Designing a minibinder against Spc25

The binder covers a largely hydrophobic surface of the target, the Spc25 subunit of the kinetochore Ndc80 complex from Halalkalicoccus jeotgali. Its 82 residues supply a strand that pairs with the target's sheet and helices that lie against neighbouring strands and helices. All structures and outcomes here are computed, and none has been checked by experiment.

Target sequence: MAQKQVTQLELKRDRLARKSDALVENIENLESQLDEQGKLEARREEINADLEELRTCIERIEREAIEAFNMHMETVVDLLDYGNLARIWLEYRNPDGRRDATFELHVTHQTGDGTTYEDSVTHLSESEREVTGLVLALAGYLVHDVHEEIPFILLDSLGAIDSERIAQLVEYLEEYATYIVVALLPEDADALNEEYQRITAI

Starting binder: DDEIIEELLKDENKVIFFSRDNLEKAIVQFEKFAKKNGGNSDFAFKIFEFLIEVQRGFRSGNEDDFEEYIKKLIKLRLEKIS

Here is the predicted structure of the unmutated complex.
């Protein structure tokens, strides 16, 4: 009787020891999983911080580019003195901090009494569109320092601009480009420096 | 052709006039010349060609989104910096 009870207690003790060993192994496995989760979470936070830093850098570069565009466009618009066209400028928009920023082109007119008003780009006349395209293209050329690698600027949209203003624009651009290629009617070319070369056939 | 442009660029003349009728031919010849002499300028040629496209797009009054021209210009600047 007593010896049978001791044997049963020894079997129960061995069963509980095996359960205990299994639980210890499970705890060790769970602790390893928690450690790995902690490492993955730390890496995720690091990646997110790097992405935020990169996004901030991209936004800064975009804003600086827009500021440079607007500065060059202001200079060119002032040189051209075209009609009542007072300003062409870019507005940077990134309303939710989203990566997909937008850029809005604005055109400002000034009436004879000095009043200014904003107009839609889609409402511009053909000649105003030519001038706007010219202004933006020249600003793009200058902002990207294209003159350092490509020795010429091409001007195609000058038909709406009087010859005196064309001459002033060309004089300004000589500071940047080695060669200035201009599409003109012959009468507009007469206002320019006669030292300039004319090519009538290619 | 190529010979005319090369001879012109040897002189100190900085301003070159074309009739508008010849402008398309002039663009092709200047791009060809610059590519021969541009060295590591593939990026600068992308910008140059795009700036011609901008001038033409605005002049035509096409129904393309003018905002898309500006987005492309900014994207090209990001490529330059990277």

Each mutant is built from and compared with the reference, the best design so far. Replaced residues belong to the binder, and the residues they touch belong to the target.

1. Phe17, on the binder's strand, packs against Val182, Leu184, Leu192, Tyr196 and Arg198. What follows from changing phenylalanine 17 to valine? Prediction: The replacement is neutral. Valine reaches only Leu184 and Arg198 but keeps the backbone hydrogen bonds to Gln197 and Ile199, suggesting that the ring is dispensable here.

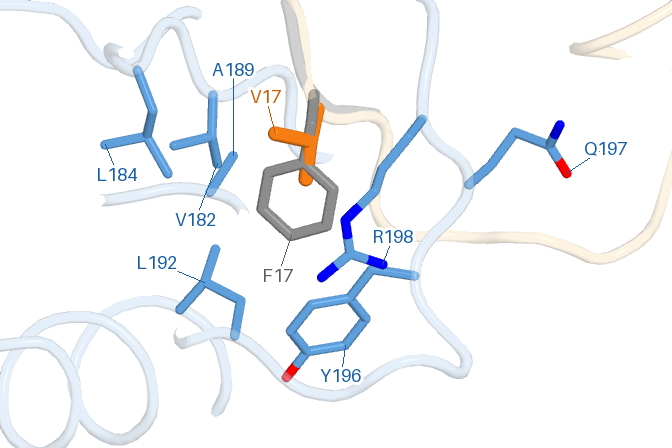
Phenylalanine 17 to valine near Val182, Leu184 and Tyr196, with the old side chain gray, the new one orange and target residues blue. These views use one predicted model apiece and draw its polar contacts as dashes; the text follows the consensus of the predictions, so the two can differ.

2. Val54 in helix 3 grazes Gly133 and Leu136, while Glu67 in helix 4 brushes Thr102 and Phe103. How does the binder fare with valine 54 to alanine and glutamate 67 to aspartate? Prediction: It is expected to be a weaker binder. The shorter side chains keep only faint contact with Gly133 and Phe103, respectively, and the binder's Phe58 loses Leu105. Looser packing may be responsible, though neither replacement is tested alone.

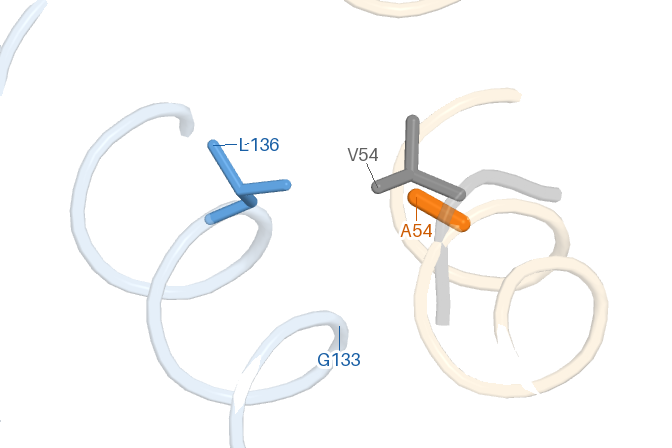
Valine 54 to alanine beside Gly133 and Leu136.

3. Asn13, in the loop before the strand, hydrogen-bonds to Gln197. What is the effect of asparagine 13 to serine? Prediction: The modelled interface is about as good as before. Serine touches Gln197 without the hydrogen bond, which the binder's Asp11 now supplies, perhaps in compensation.

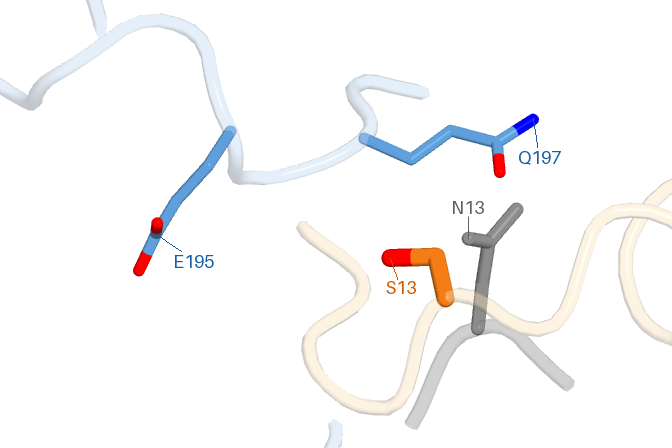
Asparagine 13 to serine near Glu195 and Gln197.

4. Arg77 in helix 4 lies against Ala65, Val143 and His144 and hydrogen-bonds to the Val143 backbone. What happens with arginine 77 to serine? Prediction: Binding is expected to change little. Serine gives up those contacts but hydrogen-bonds to His144, so a small polar residue seems sufficient.

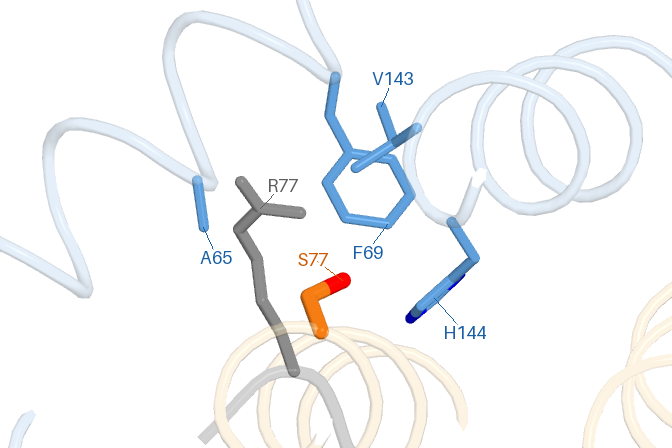
Arginine 77 to serine near Ala65, Val143 and His144.

5. Phe17 sits among Val182, Leu184, Leu192, Tyr196 and Arg198. What does phenylalanine 17 to tryptophan do? Prediction: This replacement is neutral. The larger ring reaches Ala189 but leaves Leu192 and Tyr196, with backbone pairing intact. The site apparently accepts a range of hydrophobic sizes.

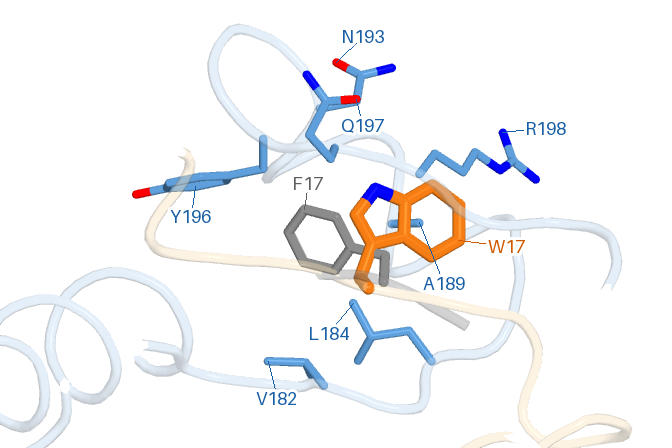
Phenylalanine 17 to tryptophan near Val182, Leu184 and Ala189.

6. Phe18 on the strand contacts Val181, Ile199 and Ile202; Leu51 in helix 3 covers Ala137, Gly140 and Tyr141; Glu67 skims Thr102 and Phe103. What comes of combining phenylalanine 18 to isoleucine, leucine 51 to isoleucine and glutamate 67 to lysine? Prediction: The mutant is level with the reference. Ile18 trades Ile202 for Ala183 and stays paired with the sheet, Ile51 keeps leucine's partners, and Lys67 has no lasting contact. Conserving hydrophobic character probably preserves the fit.

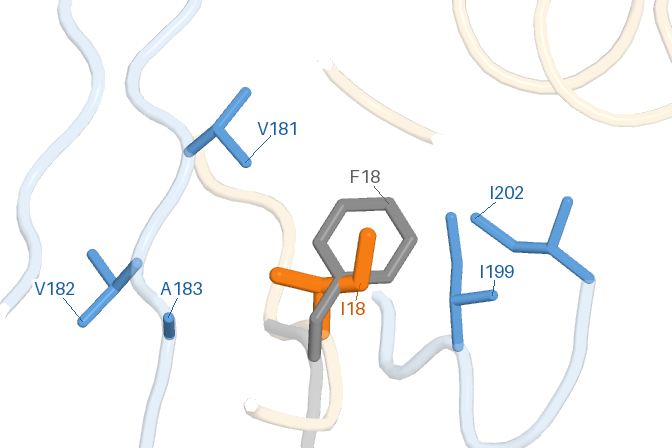
Phenylalanine 18 to isoleucine near Val181, Ala183 and Ile199.

7. Glu12, in a loop, makes no stable contact, and Phe30 in helix 2 rests on Phe152 and Val181. How do glutamate 12 to proline and phenylalanine 30 to isoleucine affect binding? Prediction: They are expected to strengthen it, and this mutant becomes the reference. Pro12 also stays clear of the target, while Ile30 retains only Phe152; the binder's Phe33 gains Pro151. Proline may stiffen the loop, or isoleucine may ease crowding, but their effects cannot be separated.

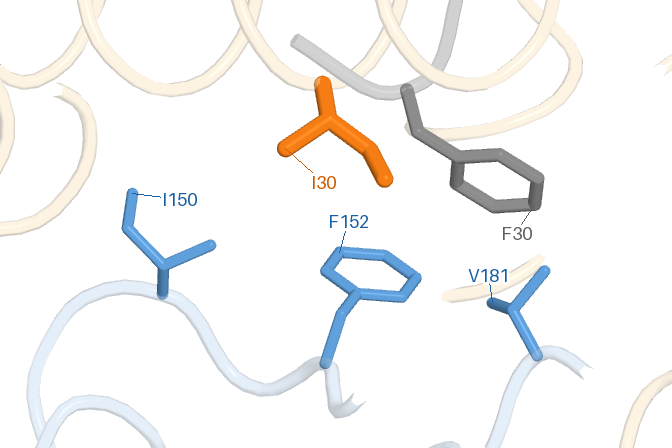
Phenylalanine 30 to isoleucine near Ile150, Phe152 and Val181.

8. Phe48 in helix 3 packs against Ile150, Phe152 and Leu154. In helix 4, Glu63 forms a salt bridge with Arg129, and Ile70 contacts Leu90, Phe103 and Leu136. What results from phenylalanine 48 to tyrosine, glutamate 63 to proline and isoleucine 70 to glycine? Prediction: The combination is neutral. Tyr48 keeps Ile150 and Phe152, Pro63 touches Thr122 instead of Arg129, and Gly70 makes only faint contact. The contacts do not explain why these losses cost so little.

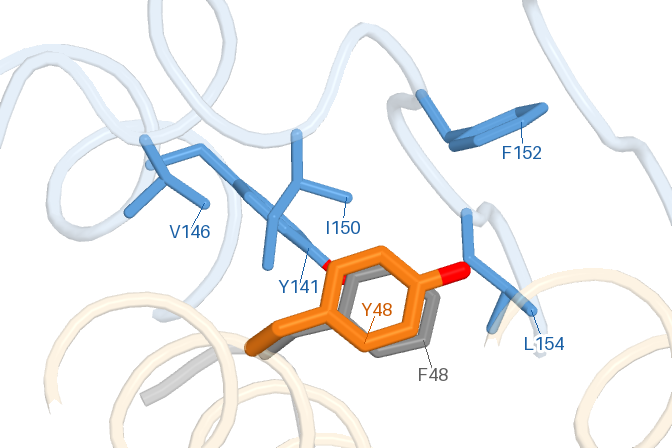
Phenylalanine 48 to tyrosine near Ile150, Phe152 and Leu154.

9. Ile16 on the strand touches Tyr179 and Ile199. In helix 4, Lys71 lies on Phe103, and Ile74 meets Glu62, Ile66, Phe69 and Phe103. What about isoleucine 16 to alanine, lysine 71 to glutamine and isoleucine 74 to valine? Prediction: The modelled interface improves, and all three are carried forward. Ala16 loses Tyr179 but keeps its backbone bonds to Ile180 and Val182, and Val74 retains Ile66 and Phe103. Gln71 touches Thr102 and hydrogen-bonds to the Phe103 backbone. That bond or a less crowded fit could help, though no replacement can be singled out.

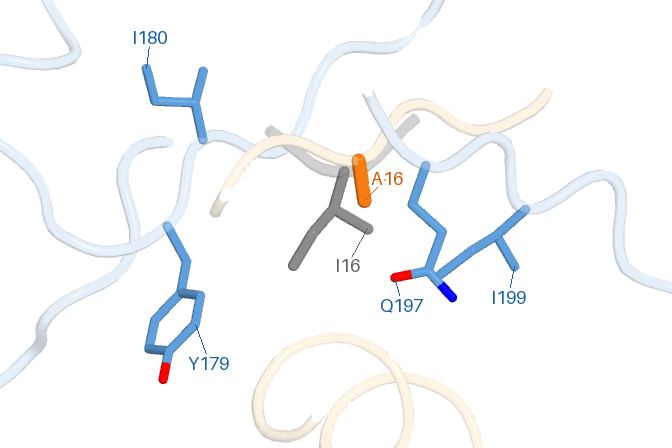
Isoleucine 16 to alanine near Tyr179, Ile180 and Ile199.

10. Phe66 in helix 4 leans on Val121 and Arg129. How does phenylalanine 66 to histidine compare? Prediction: The mutant is expected to be a stronger binder and takes over as the reference. His66 touches only Val121, while the distant binder residue Phe18 gains packing on Val182 and Ala183. A smaller, more polar ring may suit this spot beside a charged residue, but the local contacts do not establish why.

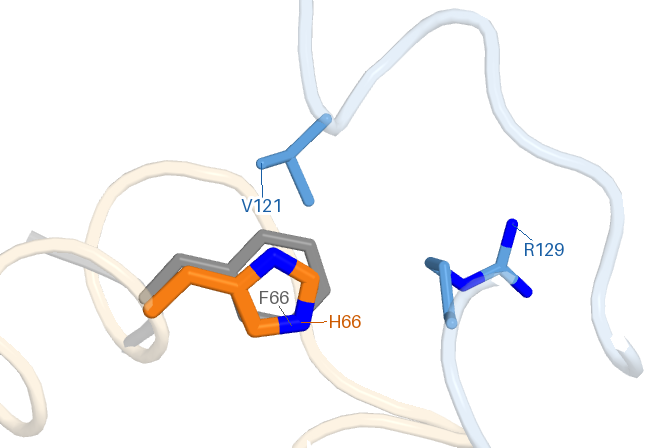
Phenylalanine 66 to histidine near Val121 and Arg129.

11. Phe17 now contacts Val182, Leu184, Asn193 and Tyr196. Arg77 touches Ile61, Ala65 and His144, bonds to the Val143 backbone and forms a salt bridge with Asp145. What follows from phenylalanine 17 to isoleucine with arginine 77 to isoleucine? Prediction: The modelled interface deteriorates sharply, and the reference stands. Ile17 still finds Leu184 and Tyr196, while Ile77 packs on Ala65 and Phe69 without the Val143 and Asp145 bonds. Since valine at 17 and serine at 77 are tolerated in the starting design, a nonpolar, branched residue at 77 is a plausible but unproven cause.

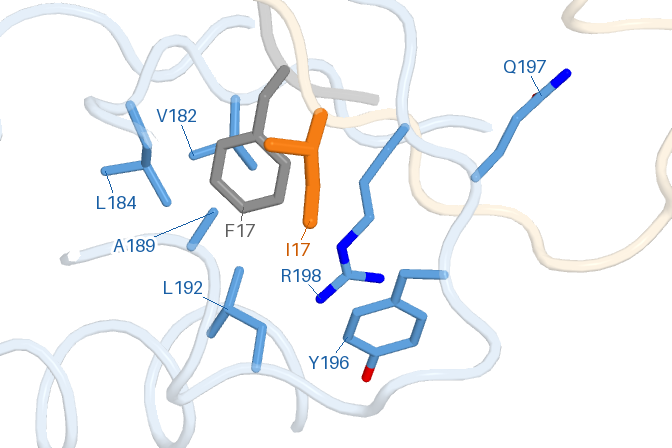
Phenylalanine 17 to isoleucine near Val182, Leu184 and Tyr196.

12. Ala16 pairs with Ile180 and Val182, His66 touches Val121, and Arg77 reaches from Ile61 to Asp145. What is the effect of alanine 16 to serine, histidine 66 to tryptophan and arginine 77 to lysine? Prediction: Binding is expected to stay much the same. Ser16 preserves the pairing, Trp66 adds Thr122 and Arg129, and Lys77 keeps the Val143 bond without the salt bridge. That bridge seems optional, and small size alone may not explain histidine's advantage over phenylalanine.

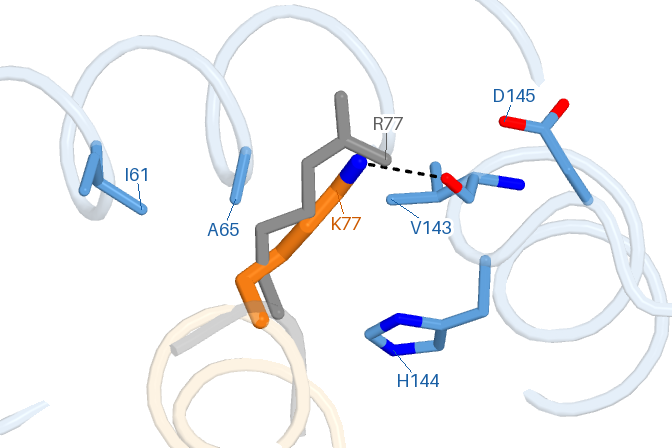
Arginine 77 to lysine near Val143, His144 and Asp145.

13. Lys75 in helix 4 rests against Phe103. What does lysine 75 to arginine do? Prediction: The replacement is neutral. Arginine adds a salt bridge with Glu62 and a hydrogen bond to the Ala101 backbone, but the binder's Lys80 loses its bridge to Asp145. The gains and losses may cancel.

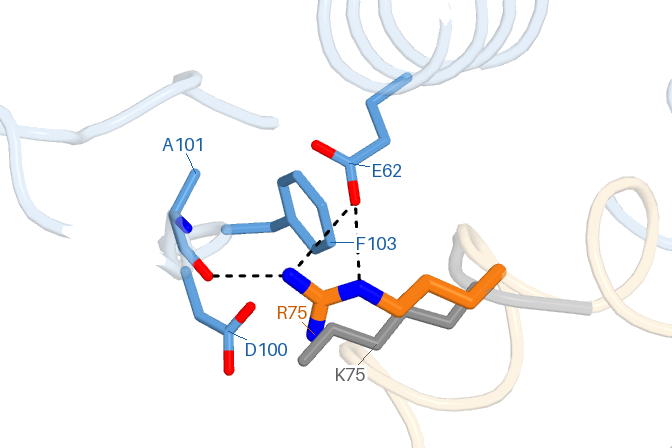
Lysine 75 to arginine near Glu62, Ala101 and Phe103.

14. Phe33 in helix 2 packs against Phe152 and Tyr179. How does the binder fare with phenylalanine 33 to isoleucine? Prediction: The replacement is expected to weaken binding and is dropped. Ile33 has no persistent target contact, probably because it lacks the ring's reach toward this aromatic patch.

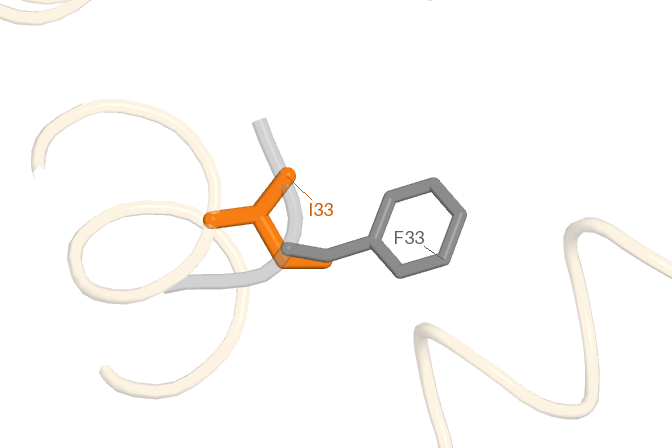
Phenylalanine 33 to isoleucine, with the earlier binder overlaid on the new pose and no target residue near enough to be drawn.

15. Phe18 covers Val181, Val182 and Ala183 and pairs with the sheet, Gly39 in a loop grazes Glu149, and Phe48 touches Ile150 and Phe152. What comes of phenylalanine 18 to asparagine, glycine 39 to asparagine and phenylalanine 48 to leucine? Prediction: The combination is strongly deleterious. Asn18 touches only Thr200 and loses its backbone bonds to Val182 and Leu184, Asn39 makes no stable contact, and Leu48 exchanges Phe152 for Tyr141. A polar residue on the hydrophobic sheet is the likeliest cause, although the other replacements may contribute.

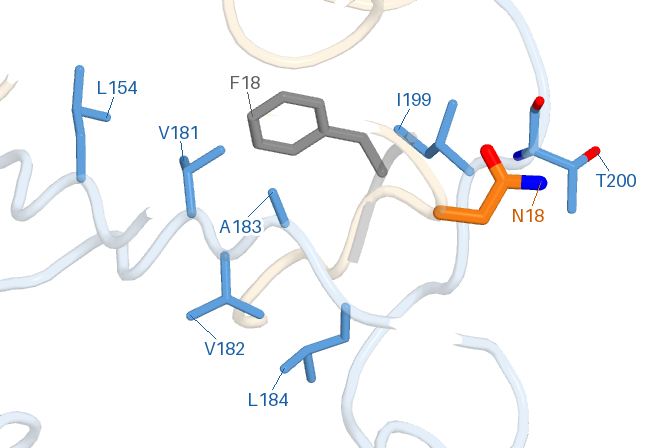
Phenylalanine 18 to asparagine near Val181, Val182, Ala183 and Thr200.

The best design overall is mutant 10, expected to be a much stronger binder than the start, with a confidently modelled interface. It carries Pro12, Ala16, Ile30, His66, Gln71 and Val74.

Final binder: DDEIIEELLKDPNKVAFFSRDNLEKAIVQIEKFAKKNGGNSDFAFKIFEFLIEVQRGFRSGNEDDHEEYIQKLVKLRLEKIS

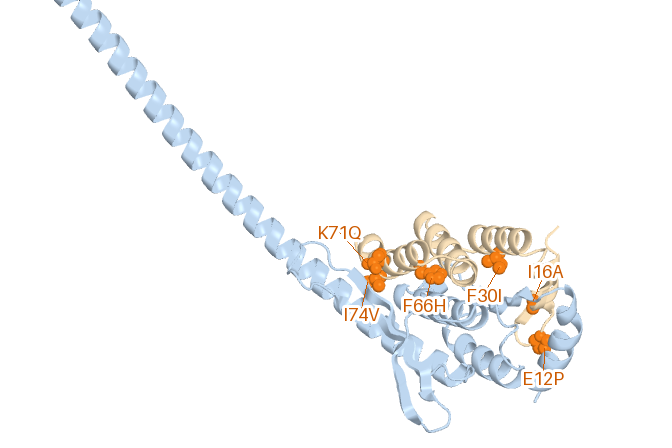
The final complex, with the target pale blue, the binder pale orange and side chains that differ from the start shown as orange spheres.

The predictions favor a binder strand whose residues 14, 16 and 18 pair with the target's Ile180, Val182 and Leu184. A small side chain suffices at 16, while hydrophobic residues suit 17 and 18. Around the target's Phe152 and Tyr179, they favor phenylalanine at binder position 33, accept isoleucine at 30, and allow phenylalanine or tyrosine at 48.

In helix 3, binder residues Leu51, Val54 and Phe58 cover the target helix around Gly133 and Ala137, while Gln55 bonds to the backbone of Leu154 and Asp156; Gln55 and Phe58 are never varied. In helix 4, the predictions favor histidine at 66, glutamine at 71 together with valine at 74, and a polar residue at 77 near the target's His144. Extra bulk or an added salt bridge does not by itself improve predicted binding. Isoleucine at 33 is best avoided, as are, less certainly because they come with other replacements, asparagine at 18, isoleucine at 77, and alanine at 54 combined with aspartate at 67.